A binder for this site on the Thoeris protein ThsB, a TIR-like domain-containing protein from Bacillota, faced a problem of mixed chemistry. Tryptophan and methionine side chains lay among charged groups and loop backbone, so covering the greasy patches also meant finding partners for polar atoms cut off from water.

Target sequence: MGKLNVFISHRWDYPDDYERISCALDRSKYDVSDRSVESSDPLVGTMKQVTAAIKGKIDSASVILVPARPAAVTVGSMGRKEVDYALNKKKKIVAVDTGTTSSVASFWAEHAITVVSCRKDSIENVIG

Starting minibinder, 63 residues: MSEFEKRAIKAIDRLAYFVEKGRASEELKEEADIALMYNQYKPPTEETYNTLLSLIKQFEAQQ

All structures and changes in binding described here were computed, and none was confirmed by measurement. Each candidate was made from the best design so far, called the reference, and compared with it. Changes were carried forward only where stated.

## Candidate 1: I34→Y

With I34→Y included, the binder was predicted to track the reference closely. In helix 2, isoleucine and tyrosine both lay against target M47, K48 and T51. A backbone hydrogen bond to target T51 disappeared while binder A35 and L36 gained contacts, suggesting an even trade.

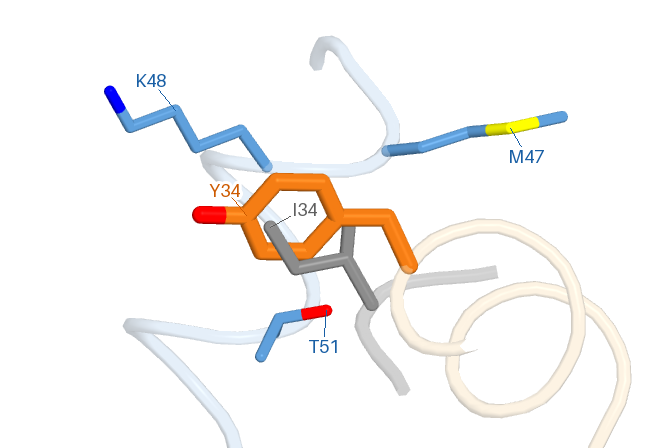
I34→Y beside target M47, K48 and T51, with the old side chain in gray, the new one in orange and target residues in blue. These views use one predicted model apiece and draw its polar contacts as dashes; the description keeps to bonds found in a majority of the models.

## Candidate 2: D33→N

Our calculations indicated that D33→N was roughly neutral toward complex formation. The helix 2 aspartate had formed a salt bridge with target K81, and the similarly sized asparagine stayed against that lysine. The charge itself therefore seemed dispensable.

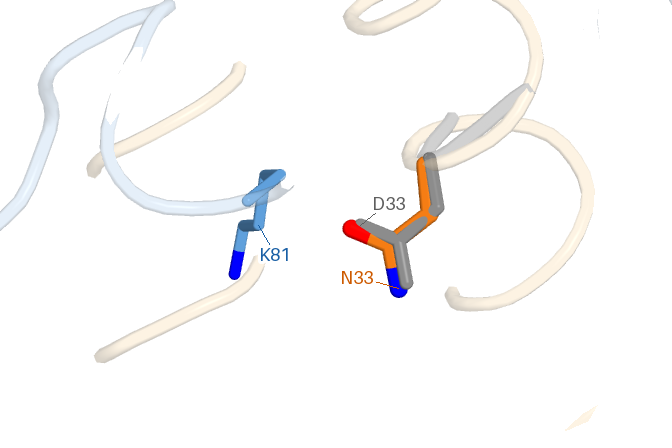
D33→N beside target K81.

## Candidate 3: A16→G

Our model estimated that A16→G boosted binding. In helix 1, alanine had rested against target G76 and S77, whereas glycine only grazed G76. Glycine usually costs helix stability, but removing the methyl group may have eased crowding against this target loop. The change was carried forward.

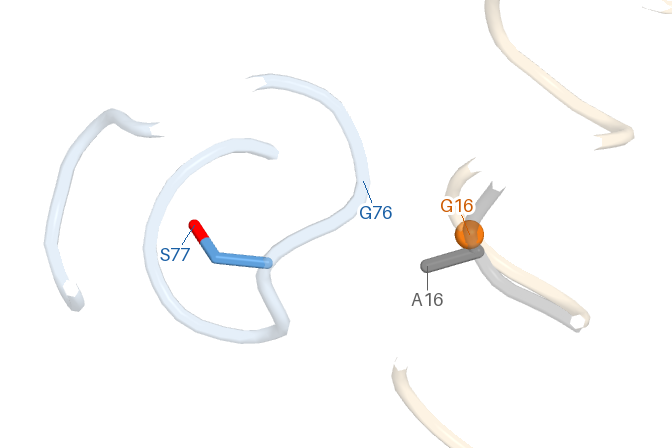
A16→G beside target G76 and S77.

## Candidate 4: I9→Y

For I9→Y, the prediction was much weaker binding than the reference. The helix 1 isoleucine had touched target W12 and D13, while tyrosine hydrogen-bonded to W12 and reached M78. Binder N39 lost its backbone bond to target W12, and binder E20 its salt bridge with target K81, so fitting the larger ring may have disturbed the wider interface.

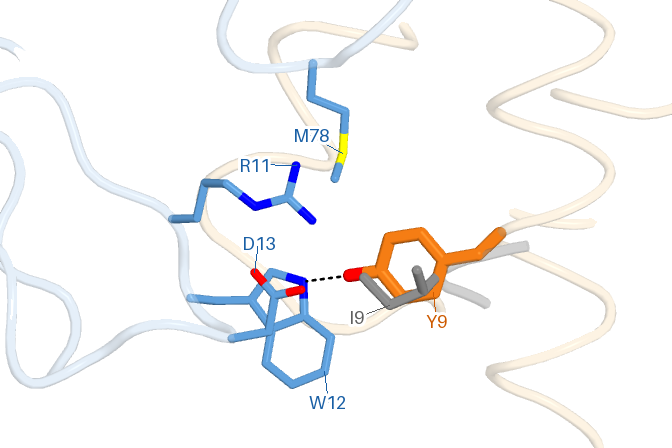
I9→Y with target R11, W12, D13 and M78.

## Candidate 5: Q40→K

Q40→K was predicted to weaken binding sharply. From helix 2, glutamine had hydrogen-bonded to the target's H10 backbone and E82. Lysine kept the H10 bond, added one to target S9 and formed a salt bridge with E82, although binder E20 lost its bridge to target K81. The new pairings may not have repaid the cost of stripping water from a charge.

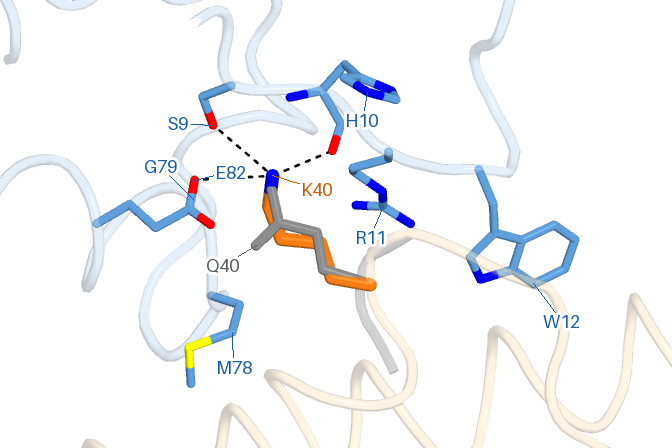
Q40→K among target S9, H10, W12, M78 and E82.

## Candidate 6: K42→L

K42→L left the design a weaker binder in the model. This loop lysine had only brushed target W12 and P42, and leucine retained a faint contact with W12. Such marginal contacts did not explain the loss.

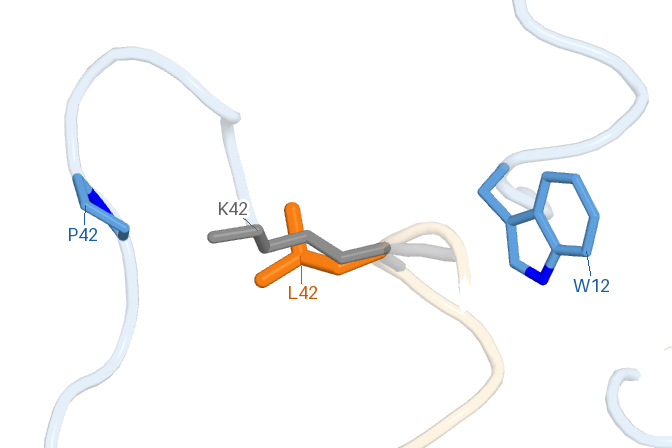
K42→L near target W12 and P42.

## Candidate 7: E5→I and P44→A

With E5→I and P44→A included, the binder was expected to fall far behind the reference. Position 5 in helix 1 still met target W12, but the loop alanine offered that ring less than proline had, and binder I9 lost touch with it. Poorer coverage of the tryptophan was a plausible cause, though neither change could be blamed alone.

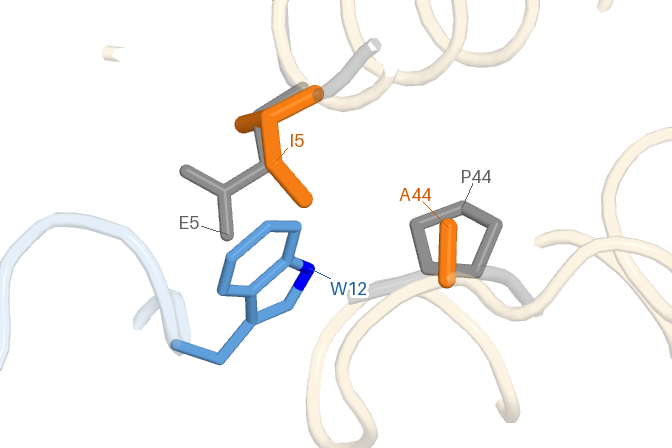
E5→I and P44→A around target W12.

## Candidate 8: K42→N

Our calculations indicated that K42→N made little difference to complex formation. Like leucine, asparagine only skimmed target W12. Their different outcomes suggested that this loop position suited a polar side chain without requiring a charge.

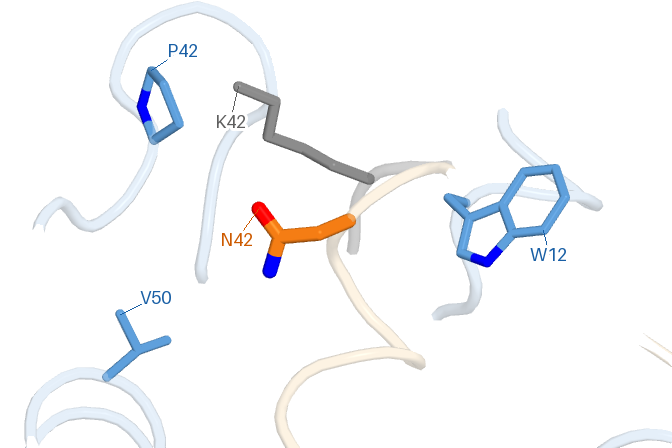
K42→N near target W12, P42 and V50.

## Candidate 9: V19→S

Our model estimated that V19→S strengthened binding. Valine in helix 1 had scarcely reached target K81, whereas serine hydrogen-bonded to it. A small hydroxyl group was probably a better neighbor for the charged amine than a branched hydrocarbon. S19 joined G16 in the reference.

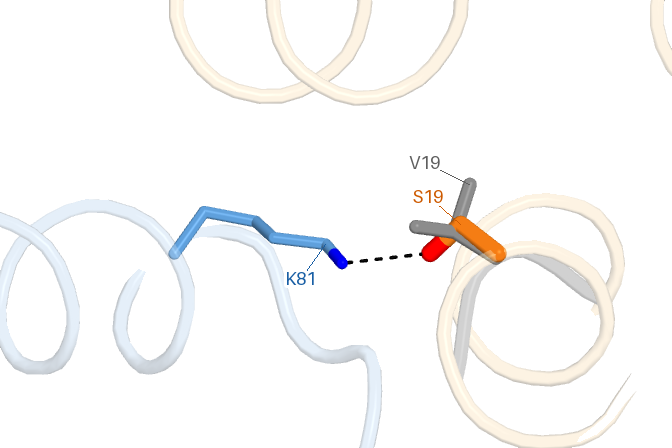
V19→S beside target K81.

## Candidate 10: M37→K and Y41→K

For M37→K with Y41→K, the computed verdict was far weaker binding. In helix 2, methionine had contacted target T51, I54, K55 and E82, while tyrosine had met target H10, V37 and I54 and hydrogen-bonded to E82. The new binder could not be placed reliably, so its contacts were unknown. Putting charges on this largely hydrophobic face probably spoiled the fit, but the changes were not tested separately.

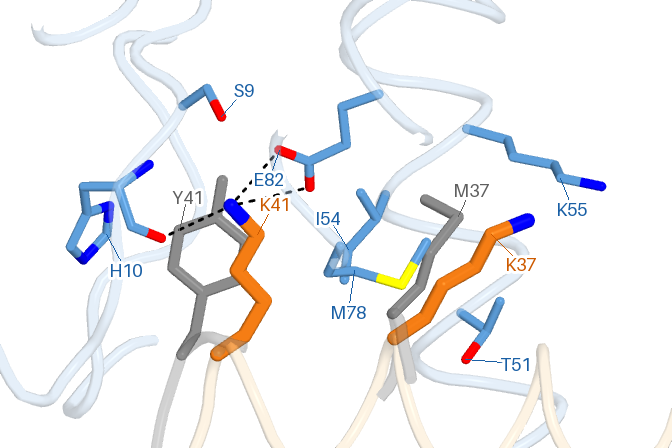
M37→K and Y41→K with target H10, T51, I54, K55 and E82.

## Candidate 11: M1→R and D33→A

Together, M1→R and D33→A were predicted to weaken binding. At the binder's N-terminus, a glancing contact with target D13 became a hydrogen bond to its backbone. Alanine at 33 still touched target K81 but lost the salt bridge. Since asparagine had given up that bridge harmlessly in an earlier reference, the cause remained unclear.

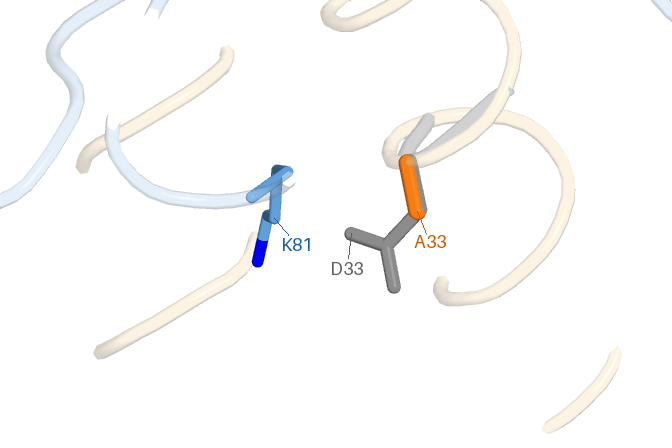
D33→A beside target K81.

## Candidate 12: Q40→G

Q40→G left the binder with lower predicted affinity. The backbone hydrogen bond to target W12 survived, but the bonds to target S9, H10 and E82 vanished, along with packing against R11 and M78. The glutamine side chain apparently supplied something the backbone alone could not.

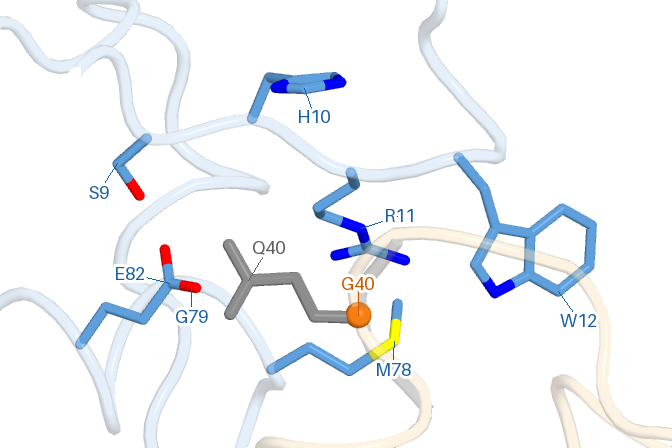
Q40→G among target S9, H10, R11, W12, M78 and E82.

## Candidate 13: I34→Y

With I34→Y included, now alongside G16 and S19, predicted binding again stayed close to the reference. Tyrosine kept the contacts with target M47, K48 and T51, the backbone bond to T51 was lost, and binder A35 gained contact with M47. This patch seemed to accommodate extra bulk without rewarding it.

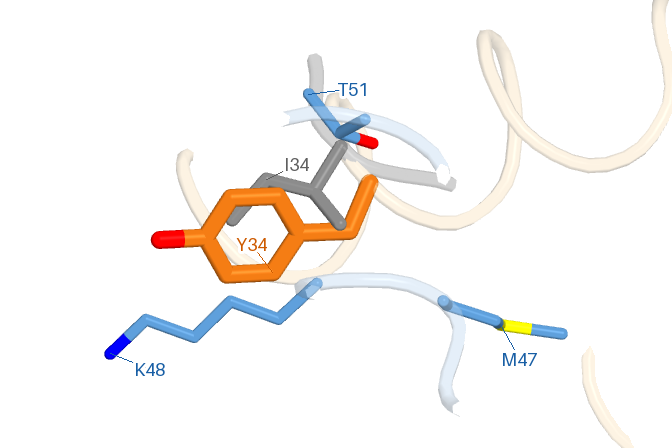
I34→Y against target M47, K48 and T51.

## Candidate 14: Q40→Y

Our calculations indicated that Q40→Y strongly disfavored complex formation. The ring lay against target H10, R11, M78, G79 and E82 but reproduced none of glutamine's side-chain hydrogen bonds. It probably crowded this polar spot while depriving those groups of a partner.

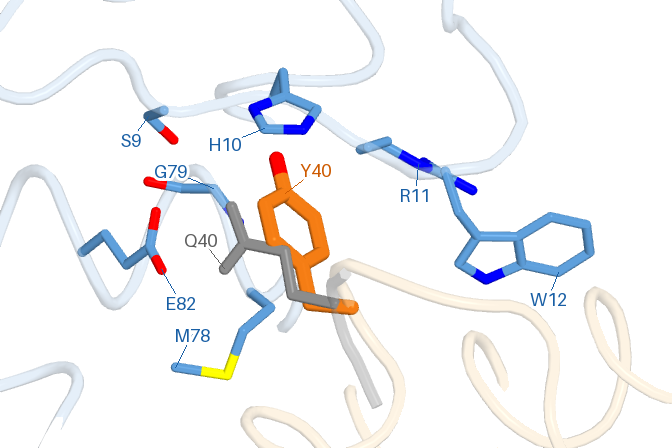
Q40→Y among target H10, R11, M78, G79 and E82.

## Candidate 15: Q40→E

Our model estimated that Q40→E diminished binding. Glutamate had nearly the shape of glutamine but lacked its hydrogen-bond donor. It lost the bonds to target S9, H10 and E82 and set a negative charge beside E82. Taken with lysine, glycine and tyrosine, this pointed to a preference for the neutral amide.

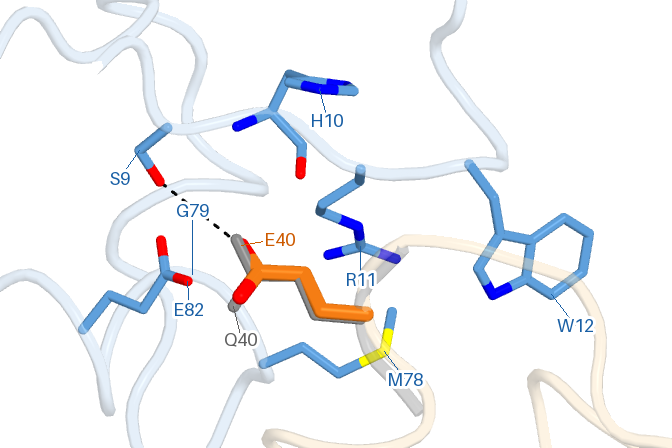
Q40→E among target S9, H10, R11, M78 and E82.

## Candidate 16: Y38→M

For Y38→M, the prediction was a large loss of binding. The helix 2 tyrosine had covered target M47 and V50, whereas methionine made only a slight contact with target L43, and contacts shifted along binder helix 1 as well. A flexible chain seemed a poor substitute for a broad ring on this hydrophobic patch.

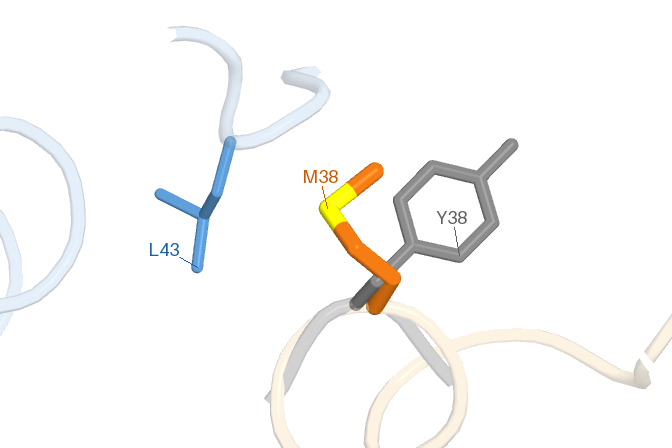
Y38→M near target L43, with the old binder laid onto the new pose.

## Candidate 17: E5→V and I34→V

E5→V combined with I34→V weakened binding in the model. The valines retained the contacts with target W12 and with target M47, K48 and T51, respectively, although binder I9 lost touch with target D13. Shorter side chains may have fitted less snugly, but the contacts did not single out either change.

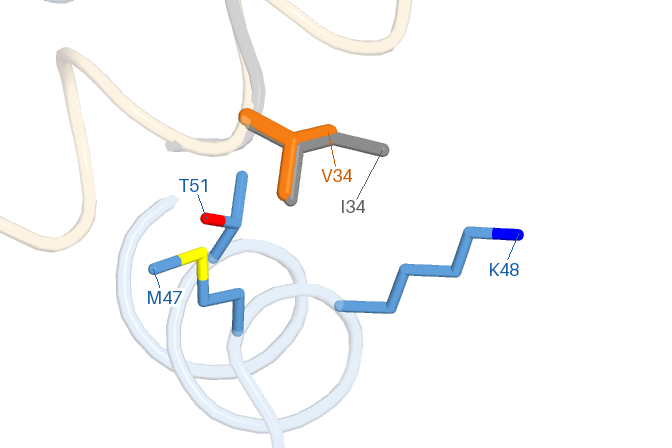
I34→V beside target M47, K48 and T51.

## Candidate 18: G16→L

G16→L left the design a far weaker binder by our calculations. Where glycine had hardly met target G76, leucine pressed against G76, S77 and M78, and binder I9 lost contact with target D13. As with alanine, more contact accompanied a poorer result, suggesting that bulk here kept helix 1 from settling against the target.

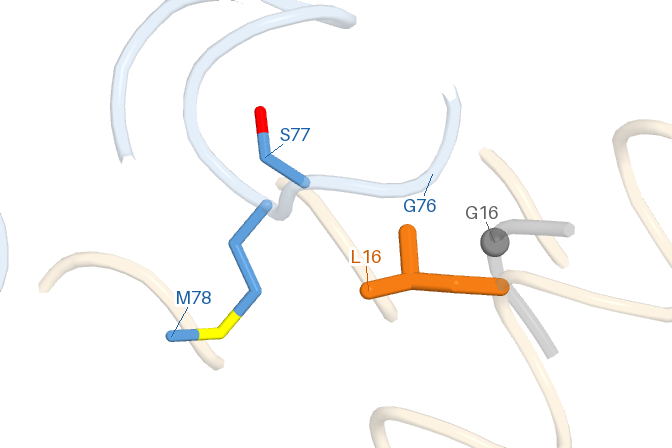
G16→L beside target G76, S77 and M78.

## Candidate 19: K21→W and P43→K

With K21→W and P43→K included, the binder was predicted to outbind the reference. Tryptophan in helix 1 touched target V75 more lightly than lysine had, while loop position 43 stayed against target W12. Binder Q40 gained a hydrogen bond to the target's G79 backbone, hinting at better overall seating, although that bond had also appeared in poorer candidates. Neither change could be credited alone, and both were kept.

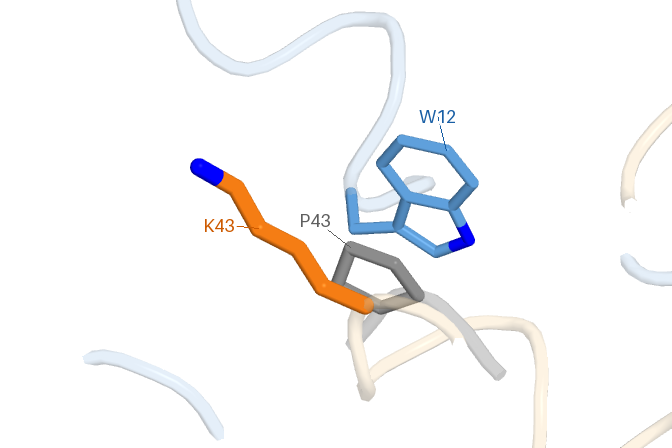
P43→K beside target W12.

## The resulting design

The best design carried A16→G, V19→S, K21→W and P43→K. It was predicted to bind far better than the start, and its interface was modelled with confidence.

Final sequence: MSEFEKRAIKAIDRLGYFSEWGRASEELKEEADIALMYNQYKKPTEETYNTLLSLIKQFEAQQ

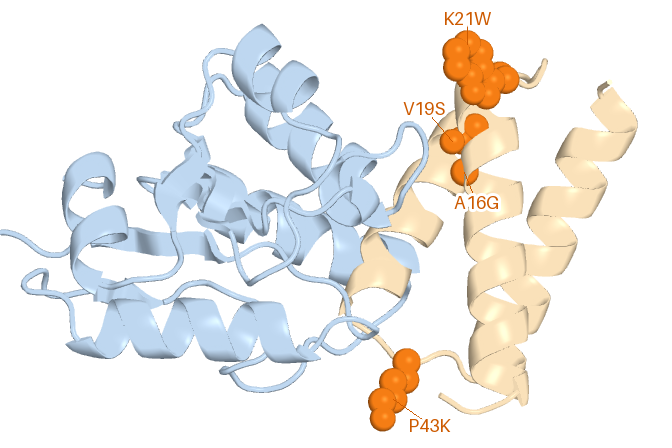
The whole final complex, with the target in pale blue, the binder in pale orange and side chains that differ from the start as orange spheres.

## What the predictions favored

The predictions favored an interface carried by binder helix 2. Position 40 called for glutamine, with its neutral amide between target E82 and nearby loop backbone, and position 38 for a broad ring over target M47 and V50. Binder M37 and Y41, tested only as a pair, appeared to supply important hydrophobic packing and a hydrogen bond to target E82.

In helix 1, the model preferred glycine at 16, facing target G76, and a small polar residue at 19, facing target K81. Around target W12, it favored keeping binder I9 and the combination of E5 and P44, while W21 and K43 were supported only together. There was some latitude elsewhere on the binder: aspartate or asparagine at 33, isoleucine or tyrosine at 34, and lysine or asparagine at 42.

The binder changes to avoid were added bulk at 9 or 16, methionine at 38, leucine at 42, paired lysines at 37 and 41, and a charged, aromatic or absent side chain at 40. An extra contact or salt bridge did not by itself improve predicted binding, and matching size and polarity to the local target surface appeared to matter more.